# Walking a Two-Helix Minibinder Across an HD Domain

## The target and its site

The target is an HD domain-containing protein from Eubacteriales, and the chain shown may be only one domain of it. HD domains are named for the conserved histidine and aspartate residues that typically bind metal. Everything said here about structure and binding is computed; nothing has been measured in a laboratory.

Target sequence: MMNNFTEQDRIEQFKKVMKPCMPYKFHWEFVDILKEKGFFTAPASIHHHGAYSGALFDHSLAVTNSLLSLTKRLELKWQDERSPLIVGMFHDLCKVDNYTRTDNEAWEYNNATLLPGHGDKSVIMLQQYMRLTEEEMLCIRWHMGAFDDKENWNSYGRAVTNFPNVLYTHTADMIAARILGV

Starting binder sequence: MEEEILEKAFEKYERALERLVEALKNSDDKKVLKKAADEYSKAERKLRELLPRLYDEEERRKR

Predicted structure:
Amino acid sequence: MMNNFTEQDRIEQFKKVMKPCMPYKFHWEFVDILKEKGFFTAPASIHHHGAYSGALFDHSLAVTNSLLSLTKRLELKWQDERSPLIVGMFHDLCKVDNYTRTDNEAWEYNNATLLPGHGDKSVIMLQQYMRLTEEEMLCIRWHMGAFDDKENWNSYGRAVTNFPNVLYTHTADMIAARILGV
Amino acid sequence: MEEEILEKAFEKYERALERLVEALKNSDDKKVLKKAADEYSKAERKLRELLPRLYDEEERRKR
Repeated sequence: MMNNFTEQDRIEQFKKVMKPCMPYKFHWEFVDILKEKGFFTAPASIHHHGAYSGALFDHSLAVTNSLLSLTKRLELKWQDERSPLIVGMFHDLCKVDNYTRTDNEAWEYNNATLLPGHGDKSVIMLQQYMRLTEEEMLCIRWHMGAFDDKENWNSYGRAVTNFPNVLYTHTADMIAARILGV
Repeated sequence: MEEEILEKAFEKYERALERLVEALKNSDDKKVLKKAADEYSKAERKLRELLPRLYDEEERRKR
């Protein structure tokens, strides 16, 4: 059960999964930064099965694995070989500070955050530490797909048309969240 | 009417996704996987093309 994993267990699994990115200028110092930001302890939501310590990482890992499976099984073409790992692992990076623990060990929204957003926030945060390709930025920015805000639907549509992996990033997210339960 | 069109389009999209996931779980046949992926992509495209038209129509009514 992923619920019994420690923070260190999740950090070690992260390193194992992301090892193939090392030739593409992924730096292990970033692991310490992610730990400090709460990437390995944050929940994925305040409700349902994502409301536990570590759920954000567990969800991000599930999306990464689903995207790798889709890439292999559907022979998806990426501009950079690292990209399914980067996109899957960090699409929800925005959530590291979305929630705070209550006195009753539940989770609630953090009203003190200085940077609002979702996929766009994840892109802004990630770009502080690495240079993203255009495809990576668009996959992360539009990972909510048809569930993004109405005013963004035209932009999402153009992104999928020009970068089909935007669709499959959203698909991997849906597989993890709705079908796998993480 | 607008909500019914959206609900039906999302339902078709989600059903196509379920079929793709089922094919991925149960088959290594490239023809089966490609057919499921094509059907999913078509359902998503129809949803994607419908959403902007409904949003643009809603924006006009607010004026």

The binder is a 63-residue minibinder whose two helices, joined by a short loop, both lie against the target. The site is mostly helical and chemically mixed. Helix 1 of the binder faces the target's M174, I175 and I179, with H170 and R178 close by. The loop sits at the target's R73. Helix 2 runs from E75 and L74 past L167 and T171 to Y156, G157, V160 and T161, and ends near W153, N154, K150 and E151. A binder here has to satisfy greasy, aromatic and charged neighbors together.

Each candidate below is compared with the parent, the best design so far.

## S27→M

The first candidate changes a loop residue. In the parent, the backbone of S27 hydrogen-bonds to the target's R73, while its small side chain adds no listed contact. The mutation swaps in a long, greasy side chain.

After S27→M, the binder is predicted to bind more loosely, so the parent stays. The model does not settle on a placement for M27, so its contacts cannot be read. One possible reason is that a bulky, nonpolar side chain fits poorly beside a charged arginine.

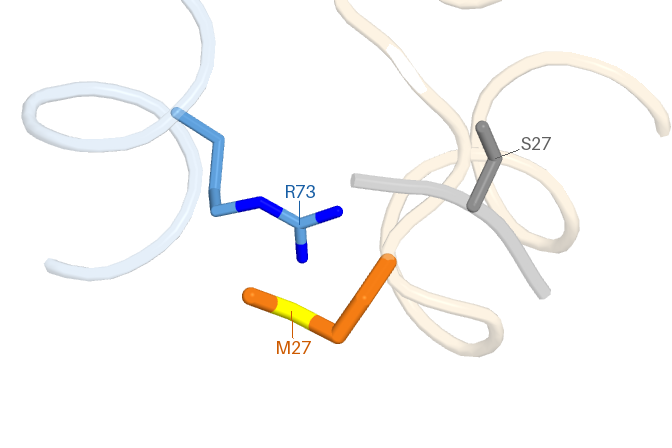
S27→M laid onto the parent's pose near target residue R73, with the old side chain in gray, the new one in orange and the target's residues in blue. In every panel, a dashed line is a polar contact in that particular model; a bond that most other predictions lack is treated as absent in the text.

## L17→F

This candidate changes the middle of helix 1, where the parent's L17 packs against the target's M174. The mutation replaces a branched aliphatic side chain with a larger aromatic one.

With L17→F in place, the binder is predicted to outbind the parent by a large margin, and it becomes the new parent. F17 now packs against the target's T171, M174, I175 and R178, and the binder's L24 gains contact with L70. The likely reason is size: the phenyl ring covers more of this largely nonpolar patch than leucine does.

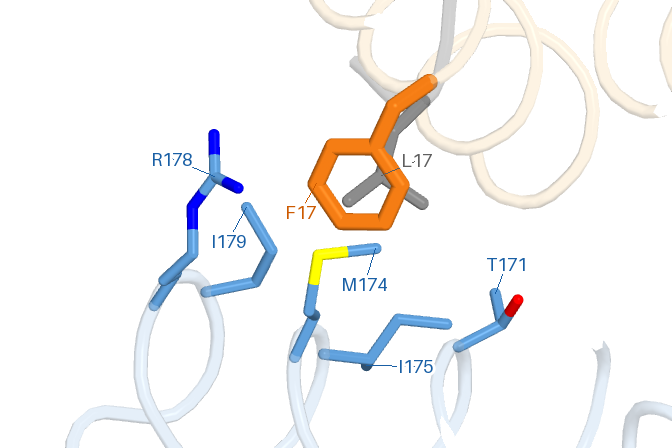
L17→F beside target residues T171, M174, I175, R178 and I179.

## R48→L / L51→M

Two neighbors on helix 2 change together. The parent's R48 packs on the target's Y156 and V160, and its side chain hydrogen-bonds to the backbone of G157 and to T161. L51 packs on W153.

The effect of R48→L / L51→M on binding is predicted to be neutral, and the parent stays. L48 keeps only Y156, while M51 still packs on W153. Elsewhere, E44 gains contact with Y156 and F17 loses R178. Perhaps R48's hydrogen bonds are worth little overall, since an exposed arginine can also bond to water.

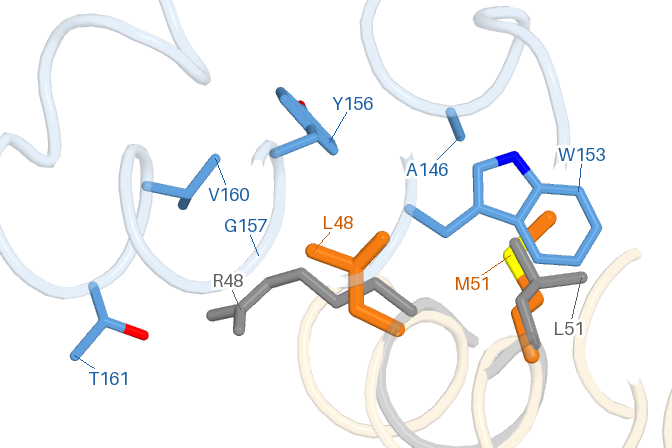
R48→L / L51→M near target residues A146, W153, Y156, G157, V160 and T161.

## D28→N / Y40→H

This candidate pairs a loop mutation with one in helix 2. The parent's D28 forms a salt bridge with the target's R73. Y40 packs on L167, Y168 and T171, and also hydrogen-bonds to T171.

After D28→N / Y40→H, the binder is predicted to bind much more loosely, and the parent is kept. N28 holds R73 through a hydrogen bond but without the opposite charge. H40 keeps L167 and the hydrogen bond to T171 but loses its packing on Y168 and T171; Y13 gains M174. Either the lost charge or the smaller ring could be responsible, and this pair cannot separate them.

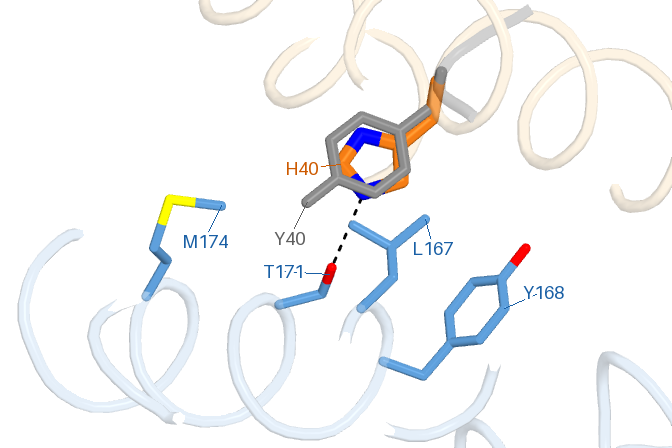
Y40→H beside target residues L167, Y168, T171 and M174.

## Y40→L

Here position 40 changes alone. The parent's tyrosine offers the target both an aromatic surface, against L167, Y168 and T171, and a hydrogen bond to T171. Leucine is nonpolar and smaller.

With Y40→L in place, the binder is predicted to underperform the parent badly, and the parent stays. L40 retains only a marginal touch on T171. Small gains appear elsewhere, with Y13 reaching M174 and both K30 and K34 reaching E75, while R48 loses Y156. Leucine probably falls short because it supplies neither the ring nor the hydroxyl.

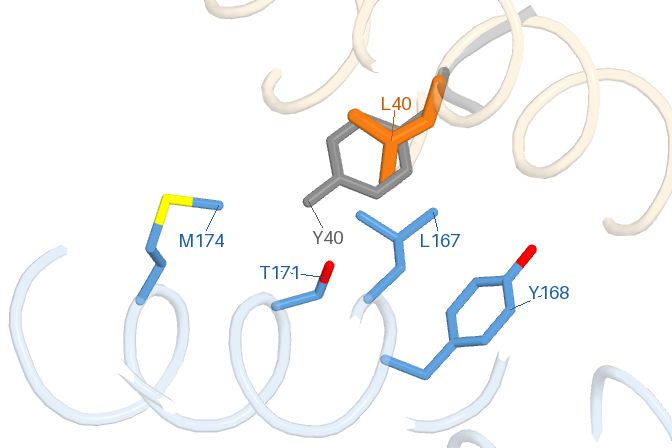
Y40→L beside target residues L167, Y168, T171 and M174.

## S27→T / P52→G

The loop residue changes again, this time together with P52 on helix 2. The parent's S27 makes its backbone hydrogen bond to the target's R73, and P52 packs on W153 and N154. Threonine is close to serine in character; glycine has no side chain at all.

The effect of S27→T / P52→G on binding is predicted to be favorable, and this candidate becomes the new parent. T27 keeps the backbone bond to R73, while G52 has only slight contact with W153 and N154. Y13 gains F147 and K30 gains packing on E75. The direct contacts do not explain the improvement well. Relief of strain from a proline within a helix is one possibility, but the two mutations are not separated.

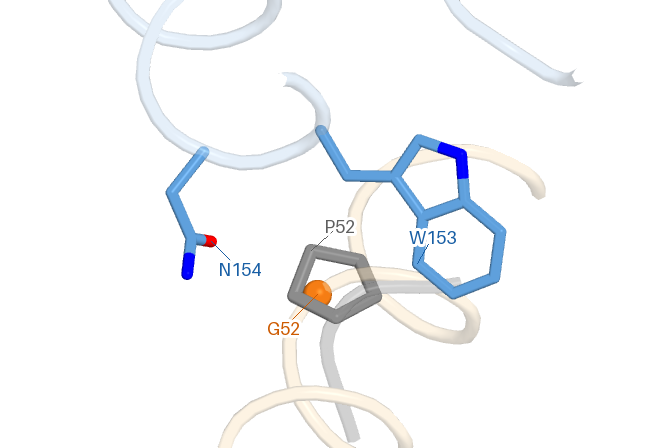
P52→G near target residues W153 and N154.

## E49→K

This candidate reverses a charge on helix 2. The parent's E49 has no steady contact with the target.

After E49→K, the binder is predicted to bind about as before, so the parent stays. K49 finds no steady contact either. The simplest reading is that the side chain at this position is too far from the target for its charge to matter much.

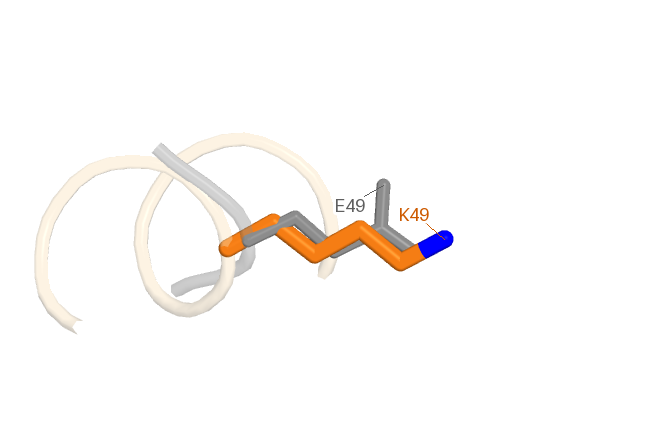
E49→K, with no target residue close enough to be drawn.

## Y40→F

Position 40 returns, alone. The parent's Y40 packs on the target's L167, Y168 and T171 and hydrogen-bonds to T171. Phenylalanine keeps the ring and removes only the hydroxyl.

With Y40→F in place, the binder is predicted to underperform the parent, which is retained. F40 packs on L167, T171 and M174 but loses Y168 and the hydrogen bond. Y13 gains M174 and a hydrogen bond to H170, while F17 loses R178 and Y55 loses W153. The missing hydroxyl is the likeliest cause, which suggests that the ring alone is not enough.

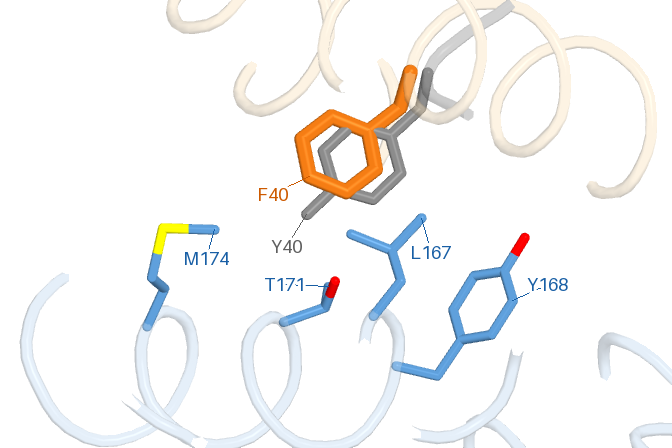
Y40→F beside target residues L167, Y168, T171 and M174.

## F17→L / Y55→R

This candidate restores leucine on helix 1 and changes the far end of helix 2. The parent's F17 packs on the target's T171, M174, I175, R178 and I179. Y55 packs on K150, E151 and W153.

The effect of F17→L / Y55→R on binding is predicted to be strongly detrimental, and the parent stays. L17 keeps only M174. R55 holds K150 and E151 and exchanges W153 for N154. Y13 gains a hydrogen bond to H170 but loses F147, and L51 gains A146; K30 loses its packing on E75, and R48 its bond to the backbone of G157. Lost bulk at position 17 fits the earlier gain from phenylalanine, though Y55→R may contribute.

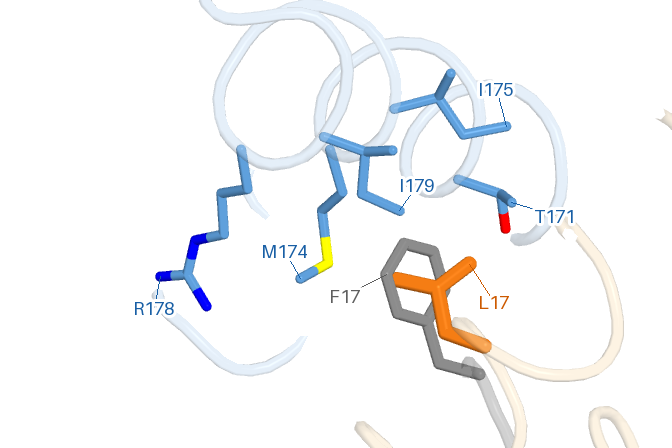
F17→L beside target residues T171, M174, I175, R178 and I179.

## L51→D

One residue changes on helix 2. The parent's L51 packs on the target's F147 and W153, both aromatic. Aspartate is shorter and negatively charged.

After L51→D, the binder is predicted to bind more loosely, and the parent is kept. D51 still packs on W153 but loses F147, which Y13 also loses; Y55 loses W153. A likely reason is that a short, negatively charged side chain is a poor partner for two aromatic residues.

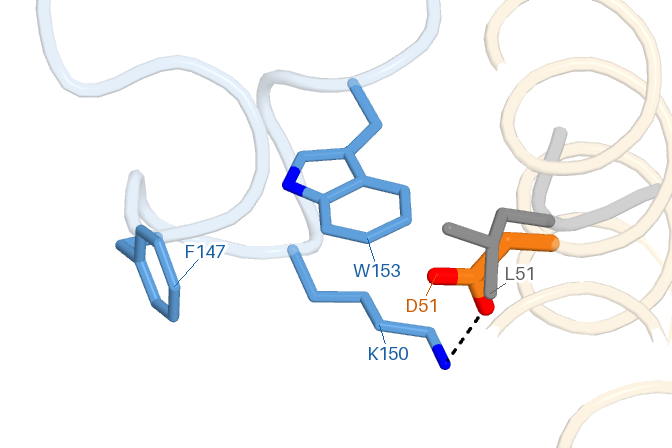
L51→D near target residues F147, K150 and W153.

## R48→E

Position 48 now changes alone, with its charge reversed. The parent's R48 packs on the target's Y156, G157 and V160, and its side chain hydrogen-bonds to the backbone of G157 and to T161.

With R48→E in place, the binder is predicted to match the parent, which stays. E48 keeps only its packing on G157. Losing so many contacts at so little predicted cost suggests that arginine's interactions here contribute little on balance.

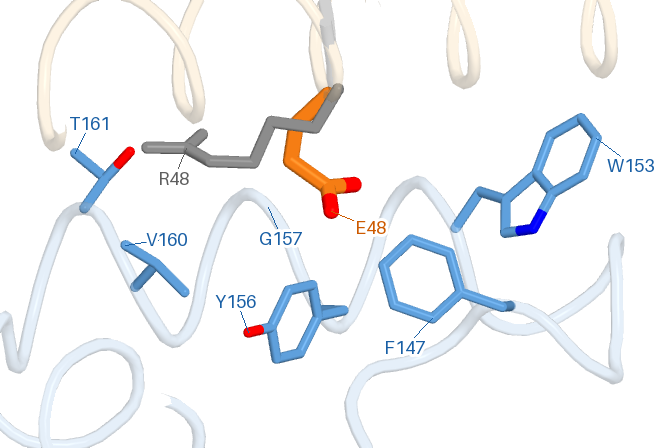
R48→E near target residues F147, W153, Y156, G157, V160 and T161.

## E44→N / R48→F

Two helix 2 residues change together. The parent's E44 packs on the target's L167, and R48 has the packing and hydrogen bonds just described. The mutations remove a charge at each position and add an aromatic ring at 48.

The effect of E44→N / R48→F on binding is predicted to be neutral, so the parent stays. N44 still packs on L167, while F48 turns to A146, W153 and Y156. Y13 loses F147 and Y55 loses W153. Aromatic packing may make up for the lost polar contacts at 48.

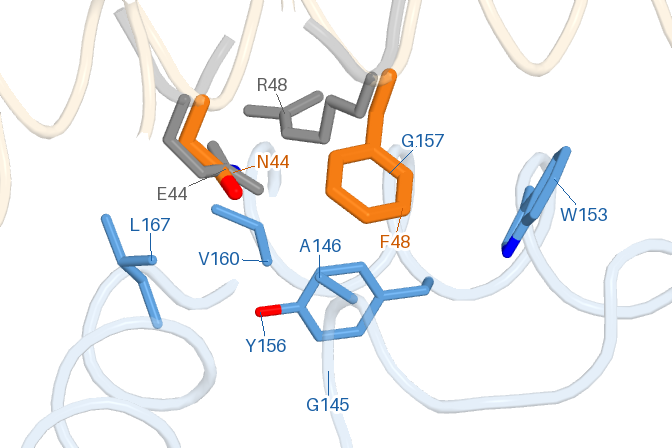
R48→F / E44→N near target residues G145, A146, W153, Y156, G157, V160 and L167.

## F17→L / E58→L

Leucine returns at position 17, now paired with a mutation near the end of helix 2. The parent's F17 packs on the target's T171, M174, I175, R178 and I179, and E58 forms a salt bridge with K150.

After F17→L / E58→L, the binder is predicted to bind much more loosely, and the parent stays. L17 again keeps only M174, and L58 has little contact with K150. Y13 exchanges F147 for a hydrogen bond to H170, L51 gains A146, L24 loses L70, and R48 loses its bond to the backbone of G157. The smaller side chain at 17 is a plausible cause, but the lost salt bridge could also matter.

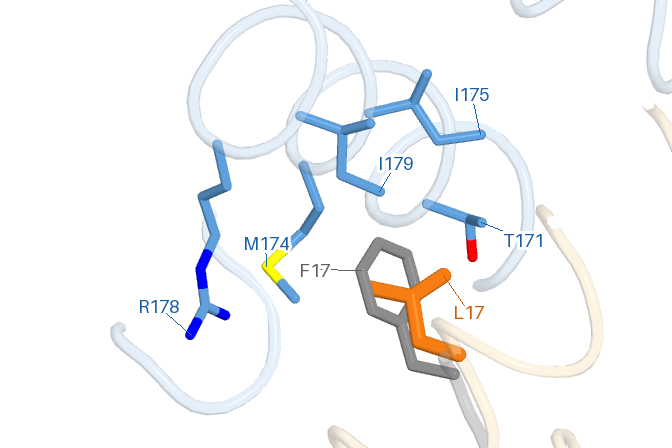
F17→L beside target residues T171, M174, I175, R178 and I179.

## K30→F

This candidate changes the start of helix 2. The parent's K30 packs on the target's E75 and forms a salt bridge with it. Phenylalanine gives up the charge for a ring.

With K30→F in place, the binder is predicted to match the parent, which is kept. F30 packs on both L74 and E75. Y13 gains a hydrogen bond to H170 but loses F147, and Y55 loses W153. Added nonpolar contact with L74 may offset the lost charge pairing.

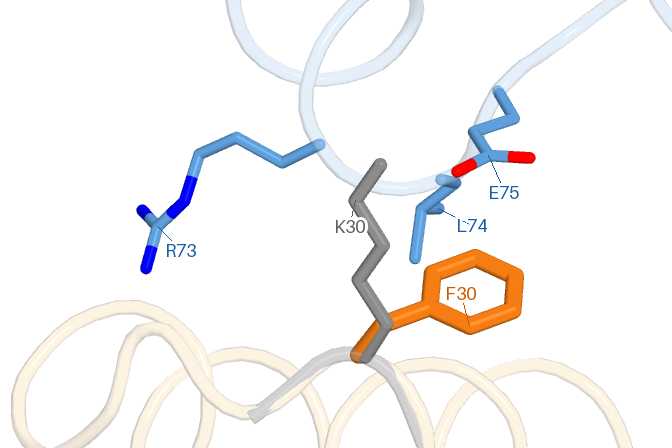
K30→F near target residues R73, L74 and E75.

## E44→D / L51→K

Two helix 2 positions change together. The parent's E44 packs on the target's L167, and L51 packs on F147 and W153. Aspartate shortens the acid at 44; lysine puts a long, positively charged side chain at 51.

The effect of E44→D / L51→K on binding is predicted to be favorable, and this candidate becomes the new parent. D44 still packs on L167. K51 keeps W153, loses F147, and gains a side-chain hydrogen bond to the backbone of A146. Y13 exchanges F147 for A146 and gains a hydrogen bond to H170, while Y55 loses W153. The new bond from K51 may help, but the pair does not show which mutation matters.

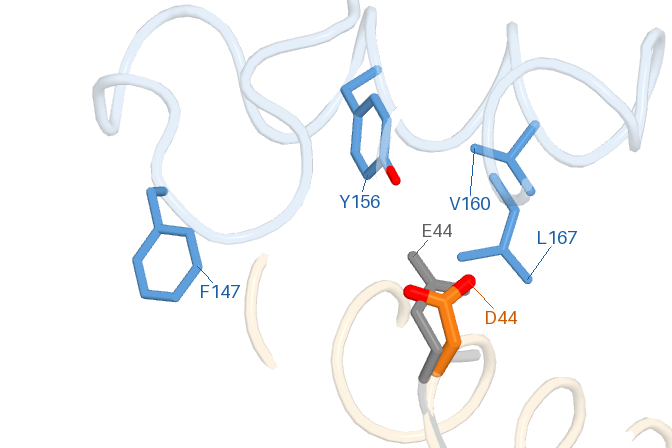
E44→D near target residues F147, Y156, V160 and L167.

## F10→L / K25→M

Both mutations fall on helix 1. The parent's F10 packs on the target's F147, and K25 only grazes I179.

After F10→L / K25→M, the binder is predicted to bind about as before, so the parent stays. L10 has just a slight touch on F147, M25 has no steady contact, and F17 loses R178. F10's packing may be too peripheral to count for much, though the two mutations were not tried apart.

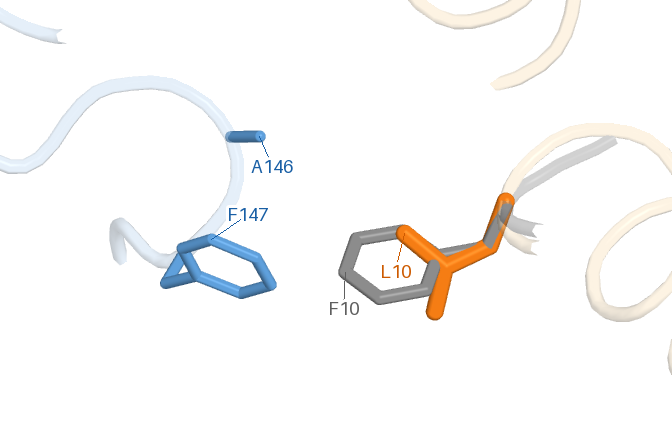
F10→L near target residues A146 and F147.

## The best design

The best design is the parent left standing after the last candidate. It carries L17→F, S27→T, P52→G, E44→D and L51→K, and is predicted to bind far better than the starting design.

Final binder sequence: MEEEILEKAFEKYERAFERLVEALKNTDDKKVLKKAADEYSKADRKLRELKGRLYDEEERRKR

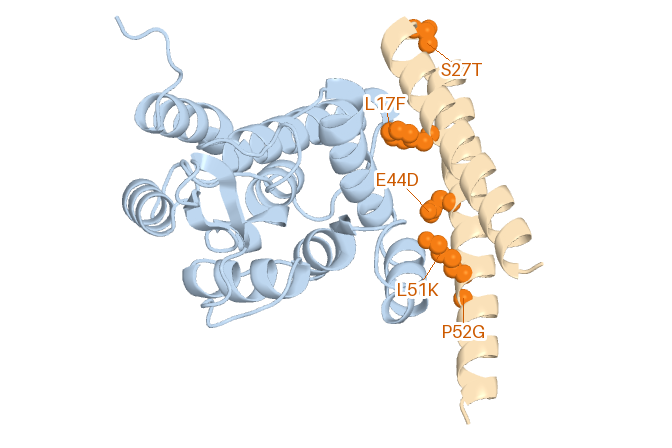
The whole final complex, with the target in pale blue, the binder in pale orange and the side chains that differ from the start shown as orange spheres.

## What this target wants from a binder

The predictions favor a large aromatic side chain at position 17, against the target's T171, M174, I175 and R178. Phenylalanine's predicted advantage over leucine was isolated once, and both candidates that restored leucine fared far worse, though each carried a second mutation.

Position 40 favors tyrosine, which combines a ring over L167, Y168 and T171 with a hydrogen bond to T171. Removing the hydroxyl alone is predicted to hurt, and leucine is predicted to do worse still. Histidine also appeared in a much weaker candidate, but alongside D28→N.

Position 51 is best kept free of negative charge near F147 and W153. Lysine looks suitable there, although it was tested only with E44→D. In the loop, a small residue at 27 that keeps its backbone bond to R73 seems preferable to methionine; threonine's own contribution remains tied to that of P52→G.

Other positions look forgiving. Position 48 accepts glutamate alone, and leucine or phenylalanine in pairs, without predicted loss, despite arginine's many contacts. Position 30 tolerates phenylalanine, and position 49 tolerates a reversed charge. A long contact list is therefore no guarantee of importance.

The charge pairs from D28 to R73 and from E58 to K150, and Y55's packing near K150 and E151, are sensibly kept, but their value is unproven: each was changed only alongside another mutation. E14's salt bridge with R178 was never tested. Overall, the predictions favor filling the greasy patch with aromatic bulk, keeping the tyrosine at 40 intact, and avoiding an acidic side chain at position 51, where the target is aromatic.